The target is a bacterial CBS domain-containing protein.

Target sequence: MNGHNRKISTIVKDQYLVKLRPTDTVQAACLRMCEQGVGAVLVTDSLRHLKGIFTGRDAVRLISTGNNPAETLLEDAMTRNPDTVAPDQQAVEALHMMCDGGYRHLPVIEDGKVVGVLSRRDFKGLELDKFEDRQSLWERIC

Starting minibinder sequence: MSNFQKAILAIVKILHLEKAKVKLKVFTDGKISEIDSDFDSMKESDLDKEAQRWFDFFKKVFIYLG

Predicted structure:
């Protein structure tokens, strides 16, 4: 057992997942994010299939273009087809994806259904240390 | 508090949760208006004022141009 590496399943186990419908408003999403202390909501259908992700950054983008969050549906403002990860992947792998892609949230999908969401805030210092060690070794070889 | 005001407060709280540093530029009719916030250095007690400042900014920018 790799005692210092977490799997993504460990992070999202028993997670309360904020899910909303494509027809919910951006304003409703922002209130749910604030209420639950999270920076993203997942937009899903009734079968828990992922339709998109909506983040605080998306909300700022929306109001900066003159759109009213109370009158805008999530399907019109969300990020469609986001990158995803699986529960059996390593947490540090998701961290690499976030750093490379410049995003702070990754949906977790198992068997076509949403089972969680990772936030950059979910990573422990130990995972950040391993990420830095791998970068340091690579720099030494190069 | 209006739904728009509630949305702005929620957004400000989300940005504070994420410790964001934000410089926002809004381009309307050839004009640039901007607002910036350093949520990483703010206390939770400052957020109501910051949300009001953001609300006043957006209300002025869009009402003036709309």
């Amino acid at each position: 057992m790799n005692g210092h590496n977490r799997k993504i399943s460990t992070i999202v186990k028993d997670q309360y997942l904020v899910k909303l419908r494509p027809t919910d408003t951006v304003q409703a999403a922002c209130l749910r994010m604030c209420e639950q202390g999270v920076g993203a909501v997942l937009v899903t259908d009734s079968l828990r299939h992922l339709k998109g992700i909506f983040t605080g950054r998306d909300a700022v983008r929306l109001i900066s273009t003159g759109n009213n969050p109370a009158e805008t549906l999530l399907e019109d403002a969300m990020t469609r087809n986001p990158d995803t990860v699986a529960p059996d992947q390593q947490a540090v792998e998701a961290l690499h994806m976030m750093c490379d892609g410049g995003y702070r949230h990754l949906p977790v999908i198992e068997d076509g259904k949403v089972v969680g969401v990772l936030s950059r805030r979910d990573f422990k210092g130990l995972e950040l240390d391993k990420f830095e060690d791998r970068q340091s070794l690579w720099e030494r070889i190069c | 508090m209006s739904n728009f005001q509630k949305a702005i407060l929620a957004i400000v709280k989300i940005l504070h949760l994420e410790k964001a540093k934000v410089k926002l530029k809004v381009f309307t009719d050839g004009k640039i208006s901007e607002i910036d916030s350093d949520f990483d250095s703010m206390k939770e007690s400052d957020l109501d004022k910051e949300a009001q400042r953001w609300f006043d900014f957006f209300k002025k920018v869009f009402i003036y141009l709309g």

Every structure and effect on binding described here is a computed prediction, presumably a reasonable guess, and none has been measured.

## Variant 1: F4D

The swap F4D, near the start of the binder's first helix, is predicted to be deleterious. F4 rests against the target's P69, whereas the aspartate variant cannot be placed reliably on the target. An aromatic ring pairs well with proline's nonpolar ring, and a short, charged side chain is probably a poor substitute. The starting design remains the running best.

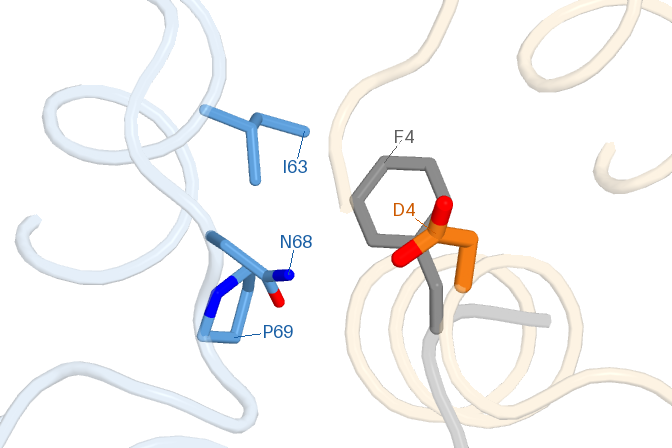
F4D beside target I63, N68 and P69, with the old side chain in gray, the new one in orange and target residues in blue. Throughout, dashed lines are the polar contacts of just the one model drawn; the text goes by what most predictions agree on, which may be fewer bonds.

## Variant 2: N3E

With N3E, one position earlier in the same helix, the modelled interaction gets stronger. N3 only grazes target Q27 and A70. E3 lies against Q27 and hydrogen bonds to it, including through the backbone, while binder V26 gains contact with target S64. Glutamate's extra reach may help it engage the glutamine amide. N3E is carried forward.

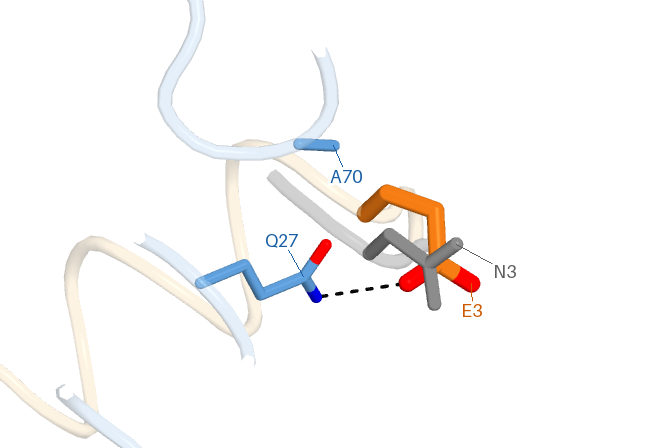
N3E with target Q27 and A70.

## Variant 3: A7T

A7T, also in the first helix, ranks far better than the running best. Alanine touches only target P69. Threonine keeps that contact, adds packing against target C30 and hydrogen bonds to Q27. A small side chain with both a hydroxyl and a methyl group seems well suited to this partly polar spot.

Other contacts shift too: binder K21 gains a backbone hydrogen bond to target R57, for example, and binder E18 loses its salt bridge to target R104. The running best now carries N3E + A7T.

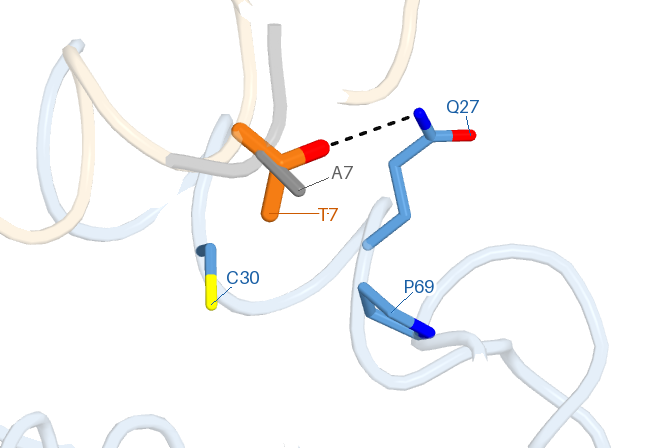
A7T among target Q27, C30 and P69.

## Variant 4: E18S

At the far end of the first helix, E18S is predicted to destabilize the complex. E18 lies against target G39 and makes a backbone hydrogen bond to R104, a hydrogen bond to H105 and a salt bridge with R121. Serine holds no lasting contact with the target. It probably lacks both the length and the negative charge that this basic patch favors, and the swap is dropped.

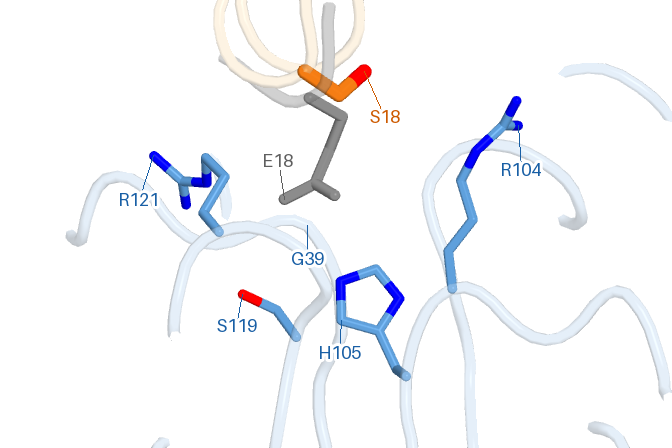
E18S with target G39, R104, H105, S119 and R121.

## Variant 5: L24I

L24I, in the binder's first strand, is predicted to be neutral. Leucine touches target V60 and S64, while isoleucine reaches only V60. The bond from binder K21 to target R57 also disappears, and binder W54 gains contact with target I63. Either these changes offset one another or the lost contacts matter little. The running best keeps L24.

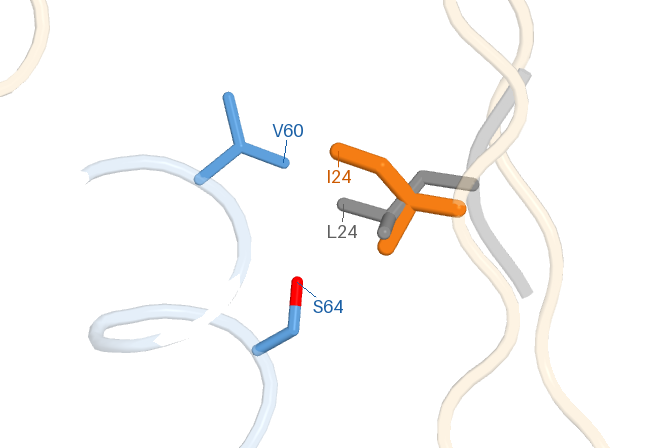
L24I next to target V60 and S64.

## Variant 6: E18L

The modelled interaction gets weaker with E18L. Leucine merely brushes target G39 and R121, and glutamate's hydrogen bonds and salt bridge are gone. Leucine is closer to glutamate in size than serine is, so this result suggests that bulk cannot replace the carboxylate. E18 stays.

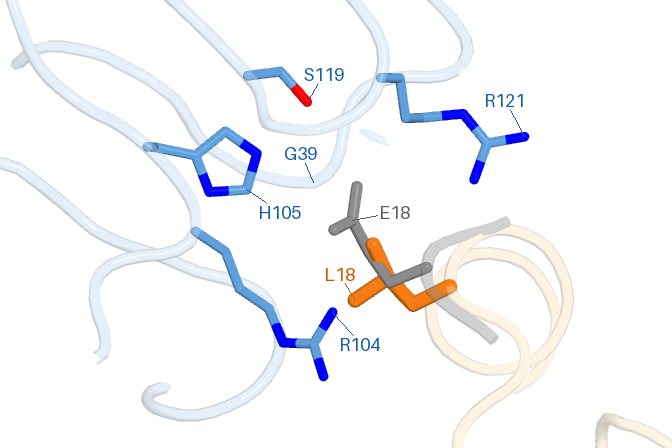
E18L near target G39, R104, H105 and R121.

## Variant 7: K13R + E18F + L24I

The combination K13R + E18F + L24I ranks worse and is set aside. In the first helix, R13 contacts target C34 just as lysine does. F18 lies against target V38, G39 and R121 but makes none of glutamate's polar bonds, and I24 again loses touch with target S64. Given the earlier swaps at positions 18 and 24, E18F is the likeliest cause, although this variant does not isolate it.

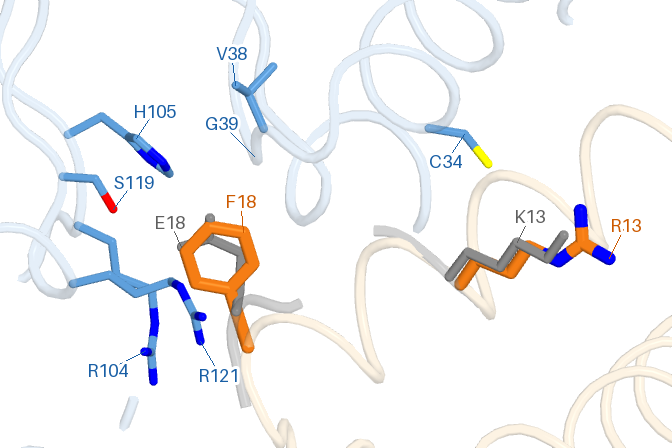
E18F and K13R with target residues including C34, V38, G39, R104 and R121.

## Variant 8: I11R

I11R, in the middle of the first helix, is predicted to be strongly deleterious. Isoleucine sits in a nonpolar patch formed by target C30, A59 and I63. With arginine there, no trustworthy arrangement of the complex emerges, so there are no new contacts to interpret. Burying a long, charged side chain without a partner is costly, which probably explains the large drop. I11 is retained.

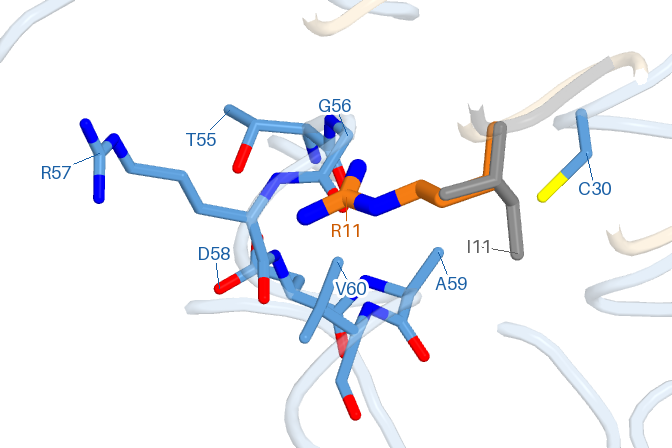
I11R laid onto the earlier design's pose, near target residues including C30, A59 and V60.

## Variant 9: E18H

With E18H, the design ranks far worse. Histidine touches target G39 and R121, but the hydrogen bonds to R104 and H105 and the salt bridge to R121 vanish. A mostly uncharged ring is presumably a poor replacement for an acid beside arginines. The contacts do not explain why histidine fares worse than serine or leucine. The running best is unchanged.

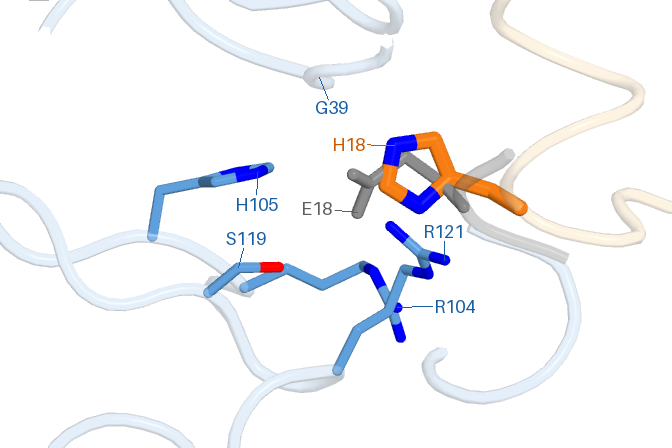
E18H alongside target G39, R104, H105 and R121.

## Variant 10: F62Y

In the binder's second helix, F62Y leaves the modelled interaction about as strong as before. Phenylalanine lies along target S64, T65 and G66. Tyrosine keeps the G66 contact and hydrogen bonds to the backbone of S64, while binder E18 regains its salt bridge to target R104. New polar bonds need not bring a net gain, perhaps because they replace bonds to water. The swap is not kept.

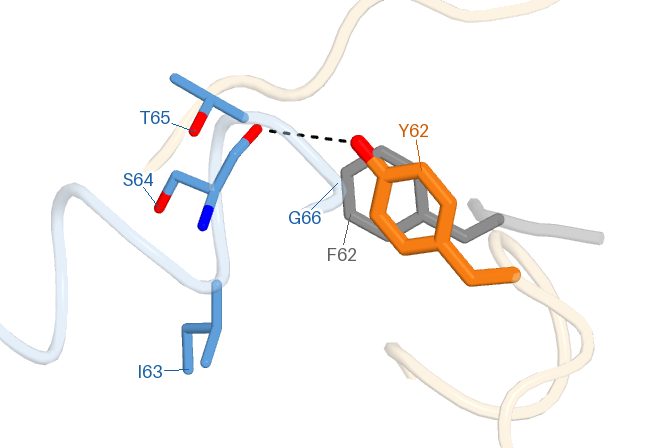
F62Y beside target I63, S64, T65 and G66.

## Variant 11: F62G

F62G removes the same side chain entirely and is predicted to be neutral. Glycine makes no persistent contact with the target. Nearby, the binder's own I63 and L65 pick up target S64 and N68 respectively, while binder F4 and L15 lose their contacts with target P69 and V60. The ring at position 62 appears dispensable, possibly because its neighbors compensate. With nothing gained, F62 remains.

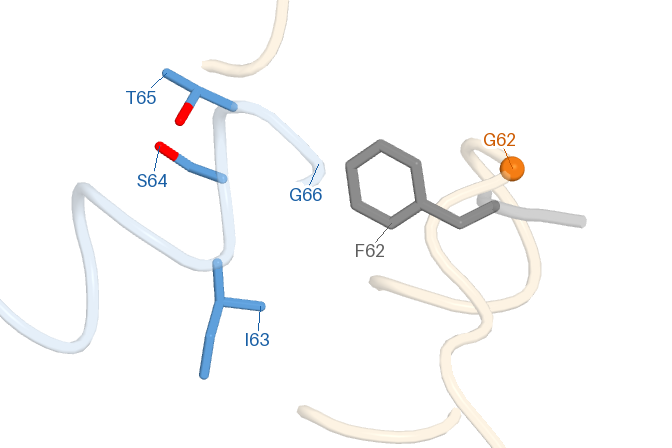
F62G with the target stretch from I63 to G66.

## Variant 12: A10L

A10L, back in the first helix, ranks about the same as the running best. Leucine meets the same target residues as alanine: C30, L31 and C34. Binder E18 gains polar bonds, but binder T7 and I11 lose contact with target C30, and E3 loses its backbone hydrogen bond to target Q27. The added bulk seems to redistribute contacts without improving the fit, and A10 stays.

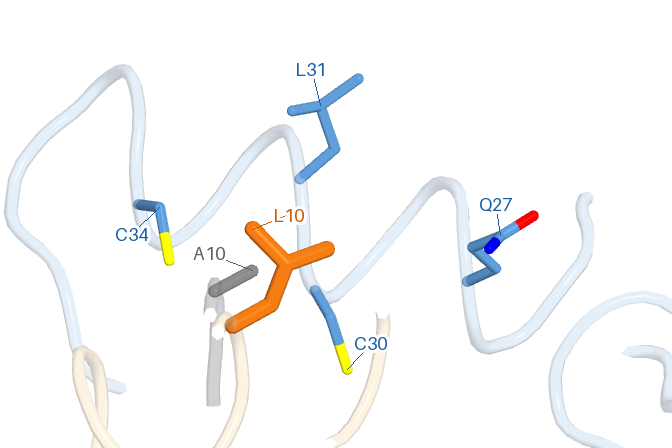
A10L among target Q27, C30, L31 and C34.

## Variant 13: I14V + L15R + L17Y

Together, the first-helix swaps I14V + L15R + L17Y have little predicted effect on the stability of the complex. V14 keeps target M33 and C34 but no longer reaches C30. R15 retains leucine's contact with target V60 and adds G56 and R57, at the price of placing a positive charge near target R57 and R104.

Y17 preserves the packing against target G37, V38 and R121 and adds hydrogen bonds to R121 and the G37 backbone, while binder E18 loses its salt bridge to R121. Gains and losses may cancel, but the individual effects cannot be separated. None of these swaps is carried forward.

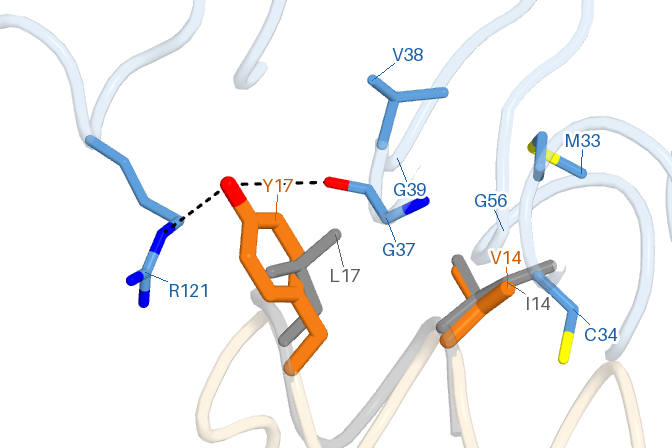
I14V and L17Y with target residues including M33, C34, G37, V38 and R121.

## Variant 14: T7S + A20M + L24V

T7S + A20M + L24V is predicted to stabilize the complex. S7 keeps the hydrogen bond to target Q27 and the contact with P69, but gives up C30. In the loop after the first helix, A20 hardly reaches target R57 and R104, whereas M20 lies against both. V24 retreats to a glancing contact with target V60 and S64. Elsewhere, binder F4, I8 and L15 gain contacts with target N68, I63 and G56 respectively.

Flexible methionine can lie along the nonpolar stems of arginines, which makes it a plausible contributor, but no swap here is tested alone. All three join N3E in the running best.

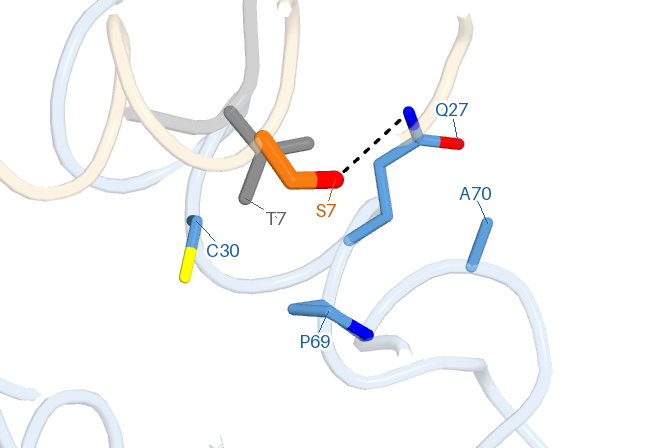
T7S with target Q27, C30, P69 and A70.

## Variant 15: V61Y

V61Y, in the second helix, weakens the modelled interaction. Valine only skims target I63, S64 and G66, and the larger tyrosine finds no stable contact. Along the same helix, binder W54, F58 and L65 lose their contacts with target V60, S64 and T65 respectively, although binder V24 and F62 gain some packing. The ring may disturb how this helix sits against the target. V61 is kept.

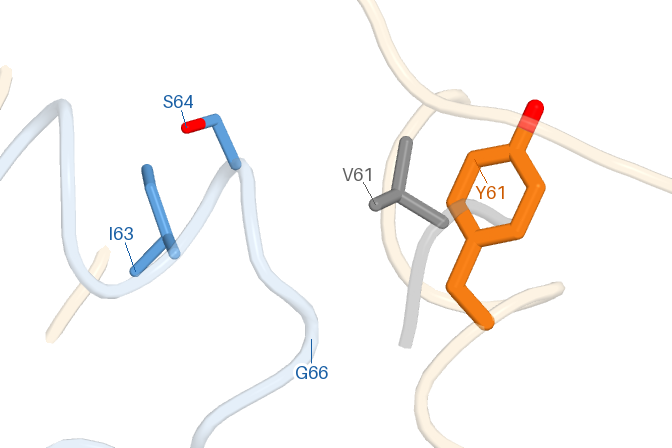
V61Y near target I63, S64 and G66.

## Variant 16: F62L

F62L leaves the ranking essentially unchanged. In the running best, F62 now rests on the target's loop residues N67 and N68, and leucine does the same. As with tyrosine and glycine, the result suggests that this position has little preference. The swap is not adopted.

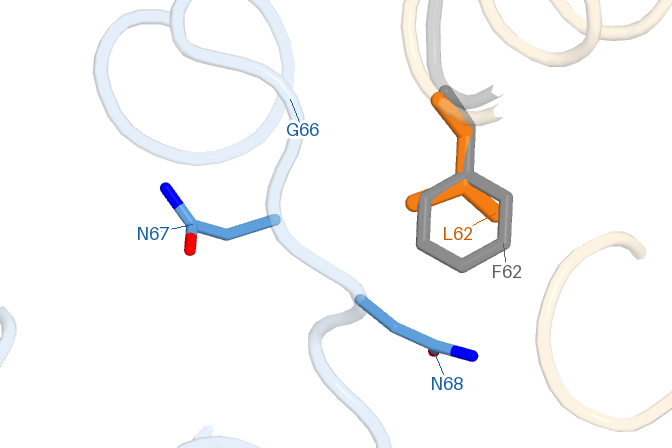
F62L beside target G66, N67 and N68.

## The overall best design

Variant 14 is the overall best and ranks far better than the starting design, from which it differs by N3E + A7S + A20M + L24V. Its interface is predicted with confidence.

Final sequence: MSEFQKSILAIVKILHLEKMKVKVKVFTDGKISEIDSDFDSMKESDLDKEAQRWFDFFKKVFIYLG

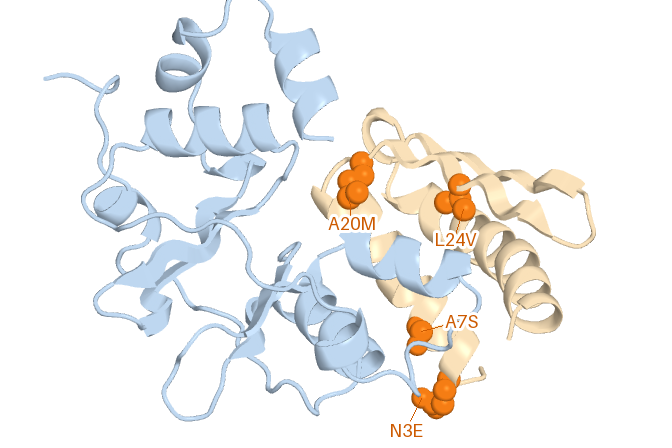
The whole final complex, with the target in pale blue, the binder in pale orange and the side chains that differ from the start as orange spheres.

## What this target wants from a binder

The predictions favor a first helix with a nonpolar center and polar anchors at both ends. Near its start, they favor glutamate at binder position 3 and a small hydroxyl side chain at 7, both hydrogen bonded to target Q27, with F4 against target P69. In the center, binder I11 covers target A59 and I63, supported by nonpolar contacts from I8, A10, I14, L15 and L17. At the far end, binder E18 engages target R104, H105 and R121, and every variant that replaces it ranks worse.

Beyond that helix, binder W54 and F58 add packing around target I63. Methionine at binder position 20 appears to suit target R57 and R104, though the evidence comes only from a combined variant. Binder position 62 accepts very different residues, position 10 tolerates leucine, and position 24 tolerates modest changes among branched nonpolar side chains.

The predictions argue against charged residues at the binder's nonpolar positions 4 and 11, judging from aspartate and arginine respectively. They also disfavor a bulky ring at 61 and the loss of the carboxylate at 18.